Target, large ribosomal subunit protein eL18 from an unclassified member of Candidatus Micrarchaeota: MVKKGPENIQTRKLAANLEATGRKNKSGLWERVASILNKPSRSRCEVNLDRLDKITKEGDTAVVAGKILGNGALTHKLTIAYWKASASALEKIKASGSKAMTLAEMAEKNPKGSKTILVK

Starting binder, a nanobody (VHH): QVQLVESGGGLVQAGGSLRLSCAASGSLFDLLNFGWYRQAPGKQRELVAAIDTDGGTNYADSVKGRFTLSRDNAKNTVYLQMNSLKPEDTAVYYCNVMTSRDYWGQGTQVTVSS

Structure prediction before any mutation:
């Protein structure tokens, strides 16, 4: 019997790490992100830059519990953490002057998950 | 943390081929996007090719059709196949993870003679 969970062992390791961070720091954000990553991959969002731009403002920190896709553009600077991103999306994020990092990197720098917008 | 080592550079005649390798150590290789960058003397470093976690690639116009980027997740390695090399491709080539980190290794020198 196959347990529910992520298809990729490295995604499982990431989710476990984020869950531990959330529990240690009493962060609902990281526990919620870990929960999303523990679901099958098709349950995770796929977000284009147009949508990301529409729901954010200059200087926001966005935590994307899914994959960022490259359609559209960012019109303001963001700090973005993500599970996965297409090559074109990352290129556009960097070209806009925004900062991109992995979820693991963000959790290390912001273990409480403060002042973030969860994109699911 | 991931550590990256570039290799495979060298001296080659115009029209020739080289294959660069980027060996990664550390965890989470499958979840990382990688880019190959190059820097010629007196020029800014430029992105020449990028590969995402699903194998999707993007190339600079100057190298489209000549360079092919691939990844081997079993070996934690990214490859840049460079064909039809031109003297203009002469540079130090670097691989890096496509995040906001500002760490660069030594790179690997590619020299294309006419």
């Amino acid at each position: 019997m196959v347990k529910k969970g992520p298809e990729n062992i490295q995604t499982r390791k990431l989710a476990a790490n984020l869950e531990a961070t959330g529990r240690k720091n009493k962060s609902g954000l990281w526990e919620r992100v870990a929960s999303i990553l523990n679901k099958p991959s098709r349950s995770r969002c796929e977000v284009n830059l147009d949508r990301l731009d529409k729901i954010t403002k200059e200087g926001d920190t966005a935590v994307v519990a899914g994959k960022i896709l490259g359609n559209g553009a960012l019109t303001h600077k963001l700090t973005i953490a993500y599970w996965k991103a297409s090559a074109s999306a990352l290129e556009k994020i960097k070209a806009s002057g925004s900062k991109a990092m992995t979820l693991a990197e963000m959790a290390e720098k912001n273990p409480k998950g403060s002042k973030t917008i969860l994109v699911k | 943390q991931v550590q990256l080592v570039e290799s495979g550079g060298g001296l080659v005649q115009a029209g020739g081929s080289l294959r660069l390798s980027c060996a990664a150590s550390g965890s989470l290789f499958d979840l990382l996007n990688f880019g190959w960058y190059r820097q010629a003397p007196g020029k800014q470093r430029e992105l020449v090719a990028a590969i995402d976690t699903d194998g999707g690639t993007n190339y600079a116009d100057s190298v489209k059709g000549r360079f092919t980027l691939s990844r081997d997740n079993a070996k934690n390695t990214v490859y840049l196949q460079m064909n039809s090399l031109k003297p203009e491709d002469t540079a130090v080539y670097y691989c890096n993870v496509m995040t906001s980190r500002d760490y660069w290794g030594q790179g690997t020198q590619v020299t294309v003679s006419s």

Numbering is sequential along each chain, with no antibody scheme applied. The structures and outcomes below are computed, and experiments might tell a different story.

At the outset, the binder's CDR1 lies against the target helix bearing Q10 and L14. CDR2 meets the target's K67, its K84–S86 loop and the following helix, which carries A87 and E91. CDR3 reaches the target's Y82, L90, K94, A100 and E105. Each round is compared with the incumbent, the best design so far.

## Round 1: position 30

Variant D30→S, in CDR1, is predicted to preserve affinity. The aspartate's hydrogen bond to target N8 goes, while serine touches target E7, keeps the backbone bond to Q10 and bonds to Q10 through its side chain too. The exchange appears even, and the starting design remains the incumbent.

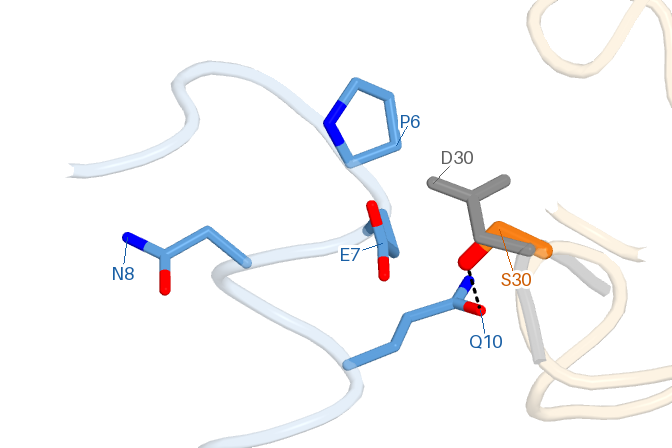
D30→S beside target E7, N8 and Q10, with the old side chain gray, the new one orange and target residues blue. In every panel, a dashed line is a polar contact in that particular model; the description keeps to bonds found in a majority of the models.

## Round 2: position 100

With S100→G, in CDR3, predicted binding is diminished. Serine holds the backbone of target A100 through both its own backbone and its hydroxyl, whereas the variant cannot be placed reliably. Glycine's flexibility may loosen this backbone pairing. Serine stays.

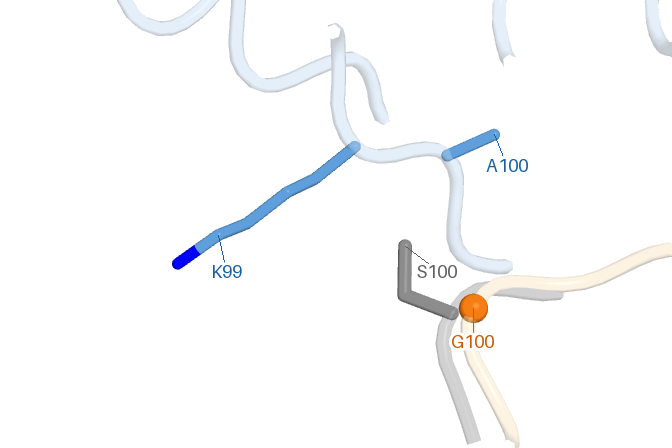
S100→G near target K99 and A100.

## Round 3: position 58

N58→L, in CDR2, is expected to make the binder hold its target better. Asparagine hydrogen-bonds to target E91; leucine rests against that residue instead, and binder S100 loses its side-chain bond to target A100. Covering glutamate's nonpolar stem may be worth more than a bond that competes with water. The variant becomes the incumbent.

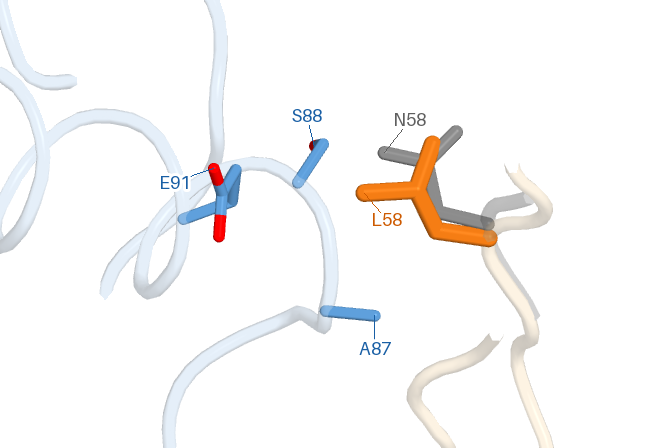
N58→L with target A87, S88 and E91.

## Round 4: position 99

Predicted affinity for the CDR3 variant T99→H goes down. In the incumbent, threonine lies against target E105 and hydrogen-bonds to it. Histidine only grazes target Y82, K94, A100 and T102, so in this setting it seems to give up a defined contact without finding another. It is not kept.

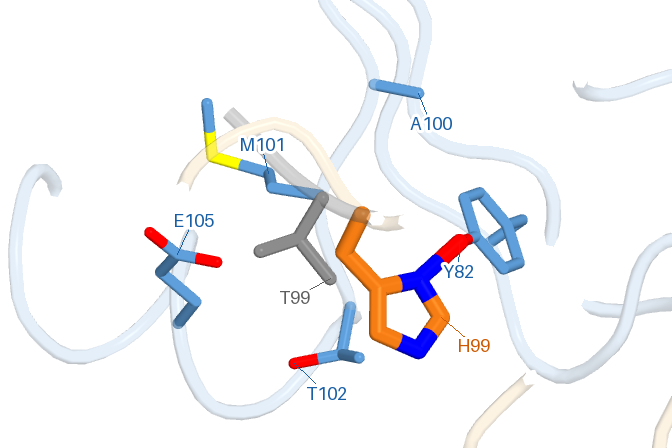
T99→H among target Y82, A100, T102 and E105.

## Round 5: positions 33 and 98

In the variant combining N33→M in CDR1 with M98→F in CDR3, the modelled interaction is greatly weakened. Both original residues touch target L90; N33 also bonds to the backbone of target A85, and M98's backbone to target Y82. No dependable arrangement emerges for the variant. Losing the amide or crowding L90 with a ring could each be responsible, and both substitutions are dropped.

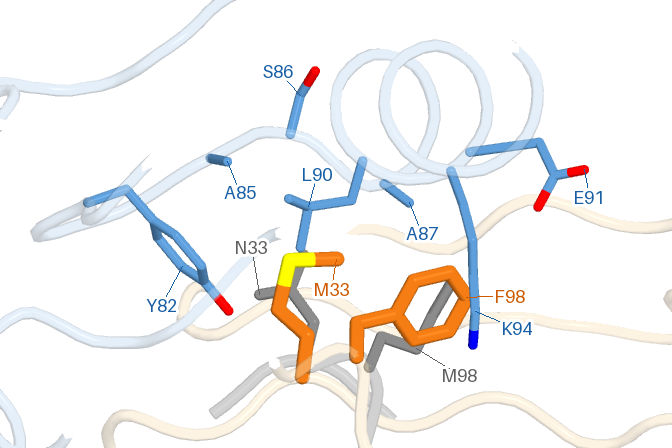
N33→M and M98→F around target Y82, A85 and L90.

## Round 6: positions 31 and 101

L31→Y in CDR1, paired with R101→N in CDR3, is predicted to lower affinity sharply. Leucine nestles against target Q10 and L14, while arginine only skims target E105 and E108 in this incumbent. The variant's placement is uncertain. Tyrosine may be too bulky, but the loss of positive charge could also matter. Neither is retained.

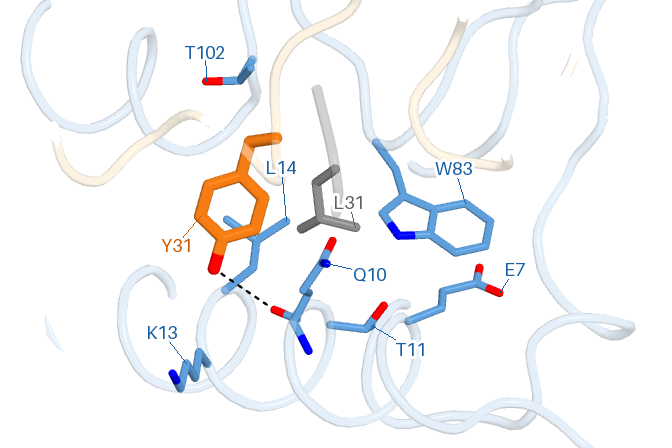
L31→Y beside target Q10, T11 and L14.

## Round 7: positions 30 and 100

With D30→S and S100→M together, predicted binding is enhanced. S30 again adds a side-chain bond to target Q10. M100 keeps the backbone pairing with target A100 and the contact with M101, and now leans on A100 too. Serine's neutral showing in round 1 hints that methionine's larger nonpolar surface helps, but the background has since changed. Both enter the incumbent.

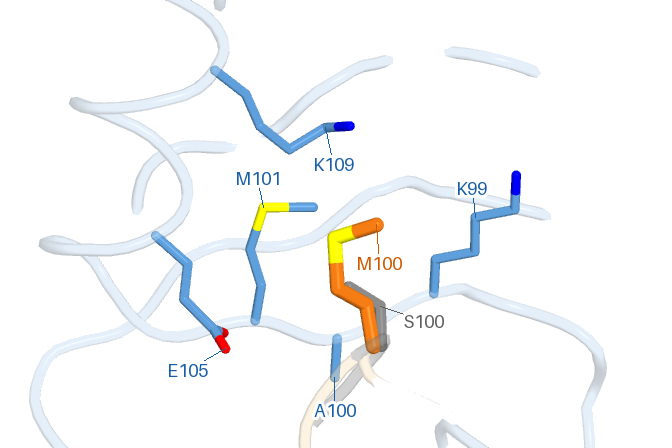
S100→M alongside target A100, M101 and E105.

## Round 8: positions 33 and 99

N33→G with T99→I is expected to make the nanobody bind much worse. Glycine cannot bond to target A85 as asparagine does, and hardly reaches L90. Isoleucine meets target Y82 and A100 but abandons threonine's bond to E105. Binder S30, M100 and R101 also shed contacts. The loss of polar anchors is a plausible cause, with each substitution's share unknown, and the incumbent stands.

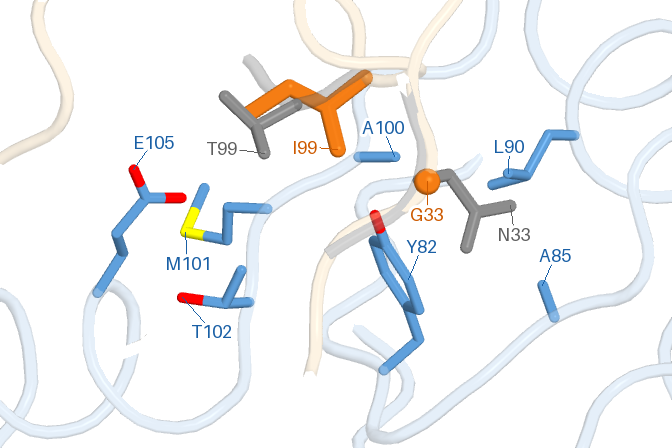
T99→I and N33→G with target Y82, A85, L90 and E105.

## Round 9: positions 28 and 101

Predicted affinity for the variant with L28→I in CDR1 and R101→T falls steeply. Isoleucine, branched nearer the backbone, retains little of leucine's contact with target Q10. Arginine now forms salt bridges with target E105 and E108, whereas the short, neutral threonine finds no lasting partner. Either loss could matter, and the pair is discarded.

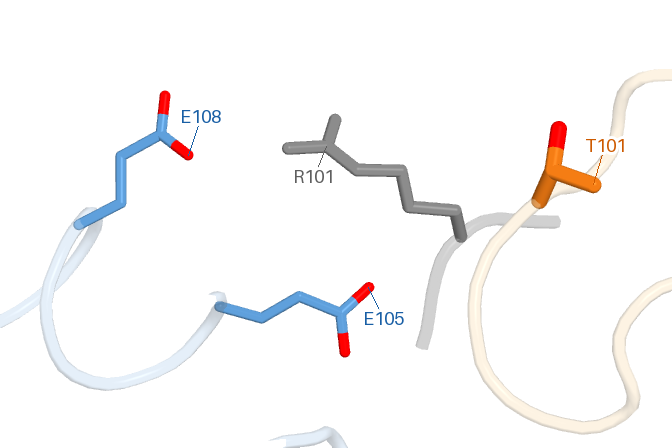
R101→T opposite target E105 and E108.

## Round 10: positions 98 and 99

In the variant carrying M98→Q and T99→H, the modelled interaction is greatly strengthened. Methionine touches target L90 and bonds to Y82 through its backbone. Glutamine keeps the L90 contact, lies against target A87, and hydrogen-bonds to E91, to the A87 backbone and, through its own backbone, to K94. Histidine retains threonine's bond to target E105, adds one to Y82, and covers A100 and M101.

Elsewhere, binder L28 gains a backbone bond to target Q10, and framework Y37 bonds to target K94. Binder M100 loses its hold on target A100 and M101, and R101 its bridge to target E108. Since histidine was unfavorable in round 4, its fit probably depends on its neighbors. The pair joins the incumbent.

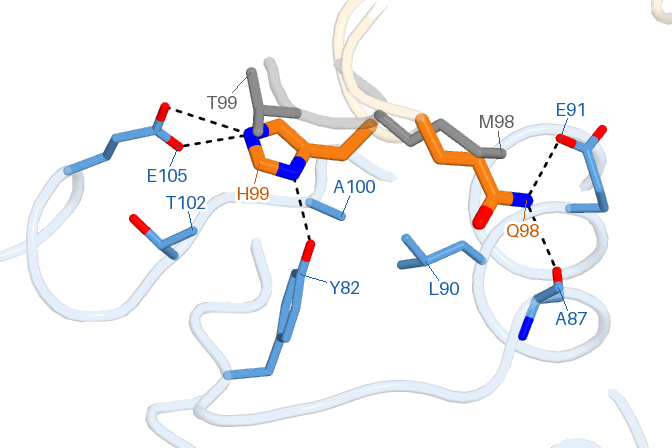
T99→H and M98→Q among target Y82, A87, L90, E91 and E105.

## Round 11: position 98

Variant Q98→L is predicted to lower affinity greatly. Leucine still touches target A87 and L90, but glutamine's hydrogen bonds vanish, as do those from binder L28 to target Q10 and binder Y37 to target K94. New contacts from binder L58 and H99 evidently do not compensate. This lone substitution suggests that the position needs its amide as well as its bulk. Glutamine stays.

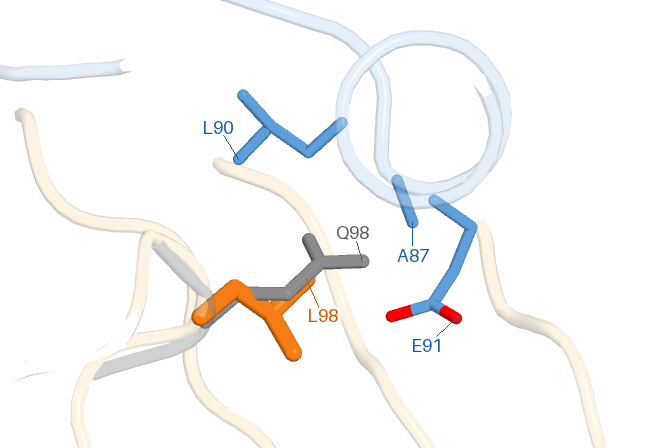
Q98→L against target A87, L90 and E91.

## Round 12: position 56

With G56→N, in CDR2, predicted binding is essentially preserved. Glycine scarcely reaches target A87, and asparagine makes no persistent contact, as suits a peripheral position. Binder L28 and D52 lose bonds to target Q10 and A87, so the contacts do not fully explain the tie. The incumbent is unchanged.

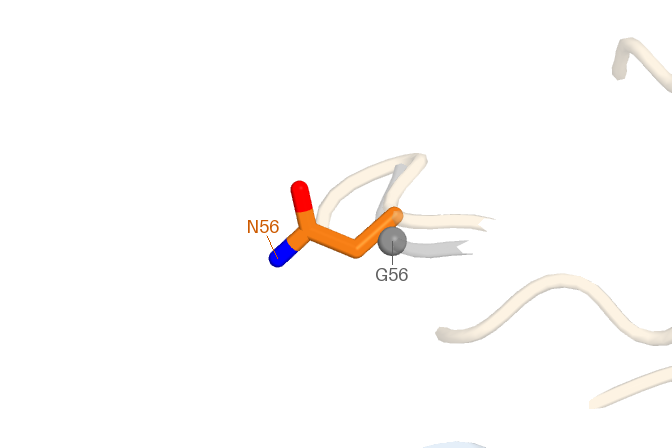
G56→N, with no target residue near enough to draw.

## Round 13: positions 31 and 58

L31→S with L58→G is expected to make binding far poorer. The leucines cover target Q10 and L14, and A87 and E91, respectively. Without them the binder has no trustworthy modelled position. Stripping nonpolar surface from separate patches is a likely cause, though their effects cannot be separated. Both leucines remain.

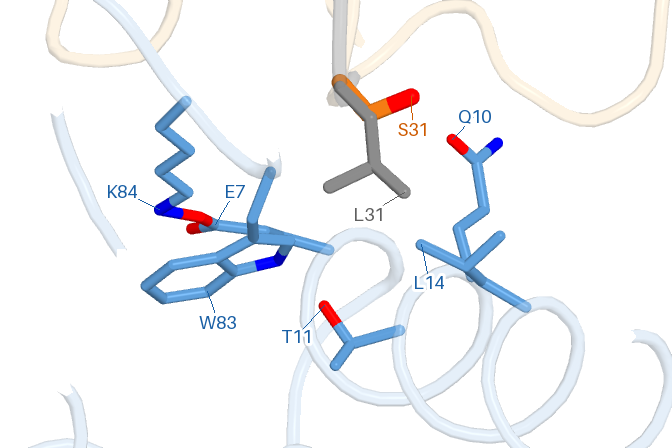
L31→S, with the variant overlaid on the earlier design's pose, near target Q10 and L14.

## Round 14: positions 28 and 99

Predicted affinity for the variant with L28→Q and H99→Y drops. Glutamine merely brushes target Q10, which leucine holds closely. Tyrosine shifts toward target I93, K94 and the S98 backbone, giving up histidine's bonds to Y82 and E105. Binder Y37 and Q98 lose their bonds to target K94, and D52 its bond to target A87. The larger ring may disturb this network, though position 28 could contribute. Neither is adopted.

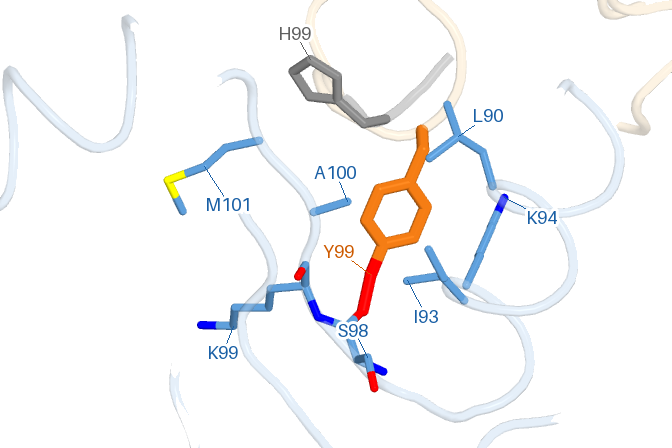
H99→Y beside target I93, K94, S98 and A100.

## Round 15: positions 30 and 53

In the variant joining S30→A to T53→I in CDR2, the modelled interaction is weakened. Alanine loses serine's bonds to target Q10 and its contact with E7, and binder F29 also loses its backbone bond to Q10. Isoleucine sits against target K84 just as threonine does. The contacts point toward position 30 without proving it, and the incumbent holds.

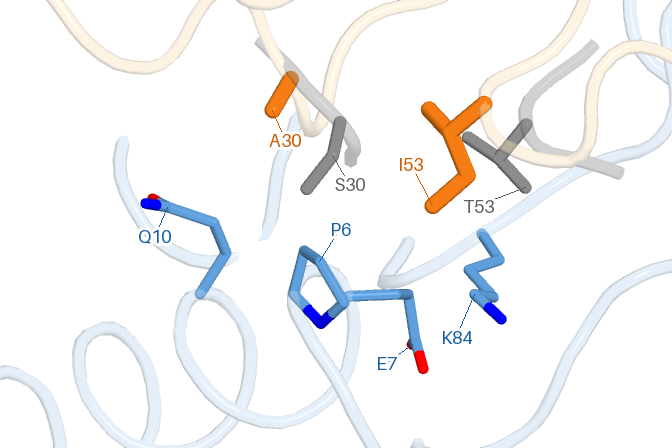
S30→A and T53→I with target E7, Q10 and K84.

## Round 16: positions 33 and 54

N33→E, together with D54→L in CDR2, is predicted to lower affinity severely. Asparagine bonds to the backbone of target A85, while aspartate, despite the like charge of nearby target E7, forms salt bridges with K67 and K84. The variant yields no credible placement. Glutamate lacks the amide's hydrogen-bond donor and leucine cannot pair with lysine, so either may be costly. Both are set aside.

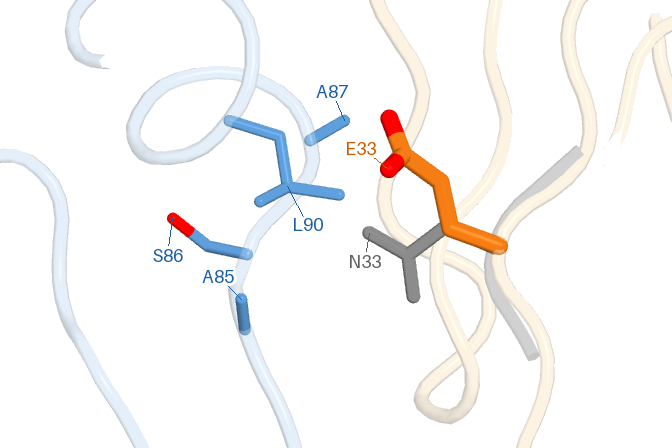
N33→E, with the variant overlaid on the earlier design's pose, near target A85, S86, A87 and L90.

## The resulting design

The best design overall comes from round 10: QVQLVESGGGLVQAGGSLRLSCAASGSLFSLLNFGWYRQAPGKQRELVAAIDTDGGTLYADSVKGRFTLSRDNAKNTVYLQMNSLKPEDTAVYYCNVQHMRDYWGQGTQVTVSS

It carries D30→S, N58→L, M98→Q, T99→H and S100→M. Its interface is modelled with confidence, and it is predicted to bind far better than the starting nanobody.

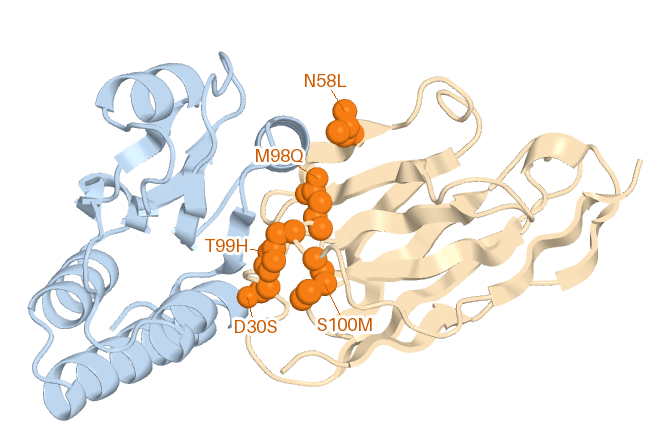
The final complex, with the target pale blue, the binder pale orange and the side chains that differ from the start as orange spheres.

## What the target asks of a binder

The predictions favor a CDR3 that combines close fit with hydrogen bonding. The clearest case is glutamine at binder position 98, which covers target A87 and L90 while bonding to E91. Beside it, histidine at 99 links target Y82 and E105, though it is favored only in the later design containing Q98. Leucine is preferred to asparagine at binder position 58, against target E91.

Support for the other positions comes mostly from paired substitutions and is less certain. Around target Q10 and L14, the predictions favor leucines at binder positions 28 and 31 and a small polar residue at 30. They also favor keeping binder N33 for the target's A85 backbone, and binder D54 for the target's K67 and K84. Binder M100 and R101 belong to the best design, but their contacts shift between models.

The predictions argue against leucine at binder position 98, glycine at 100, and combinations that remove the CDR1 leucines, N33 or D54. Nonpolar bulk appears useful where it covers target surface, and a poor substitute for a well-placed network of hydrogen bonds.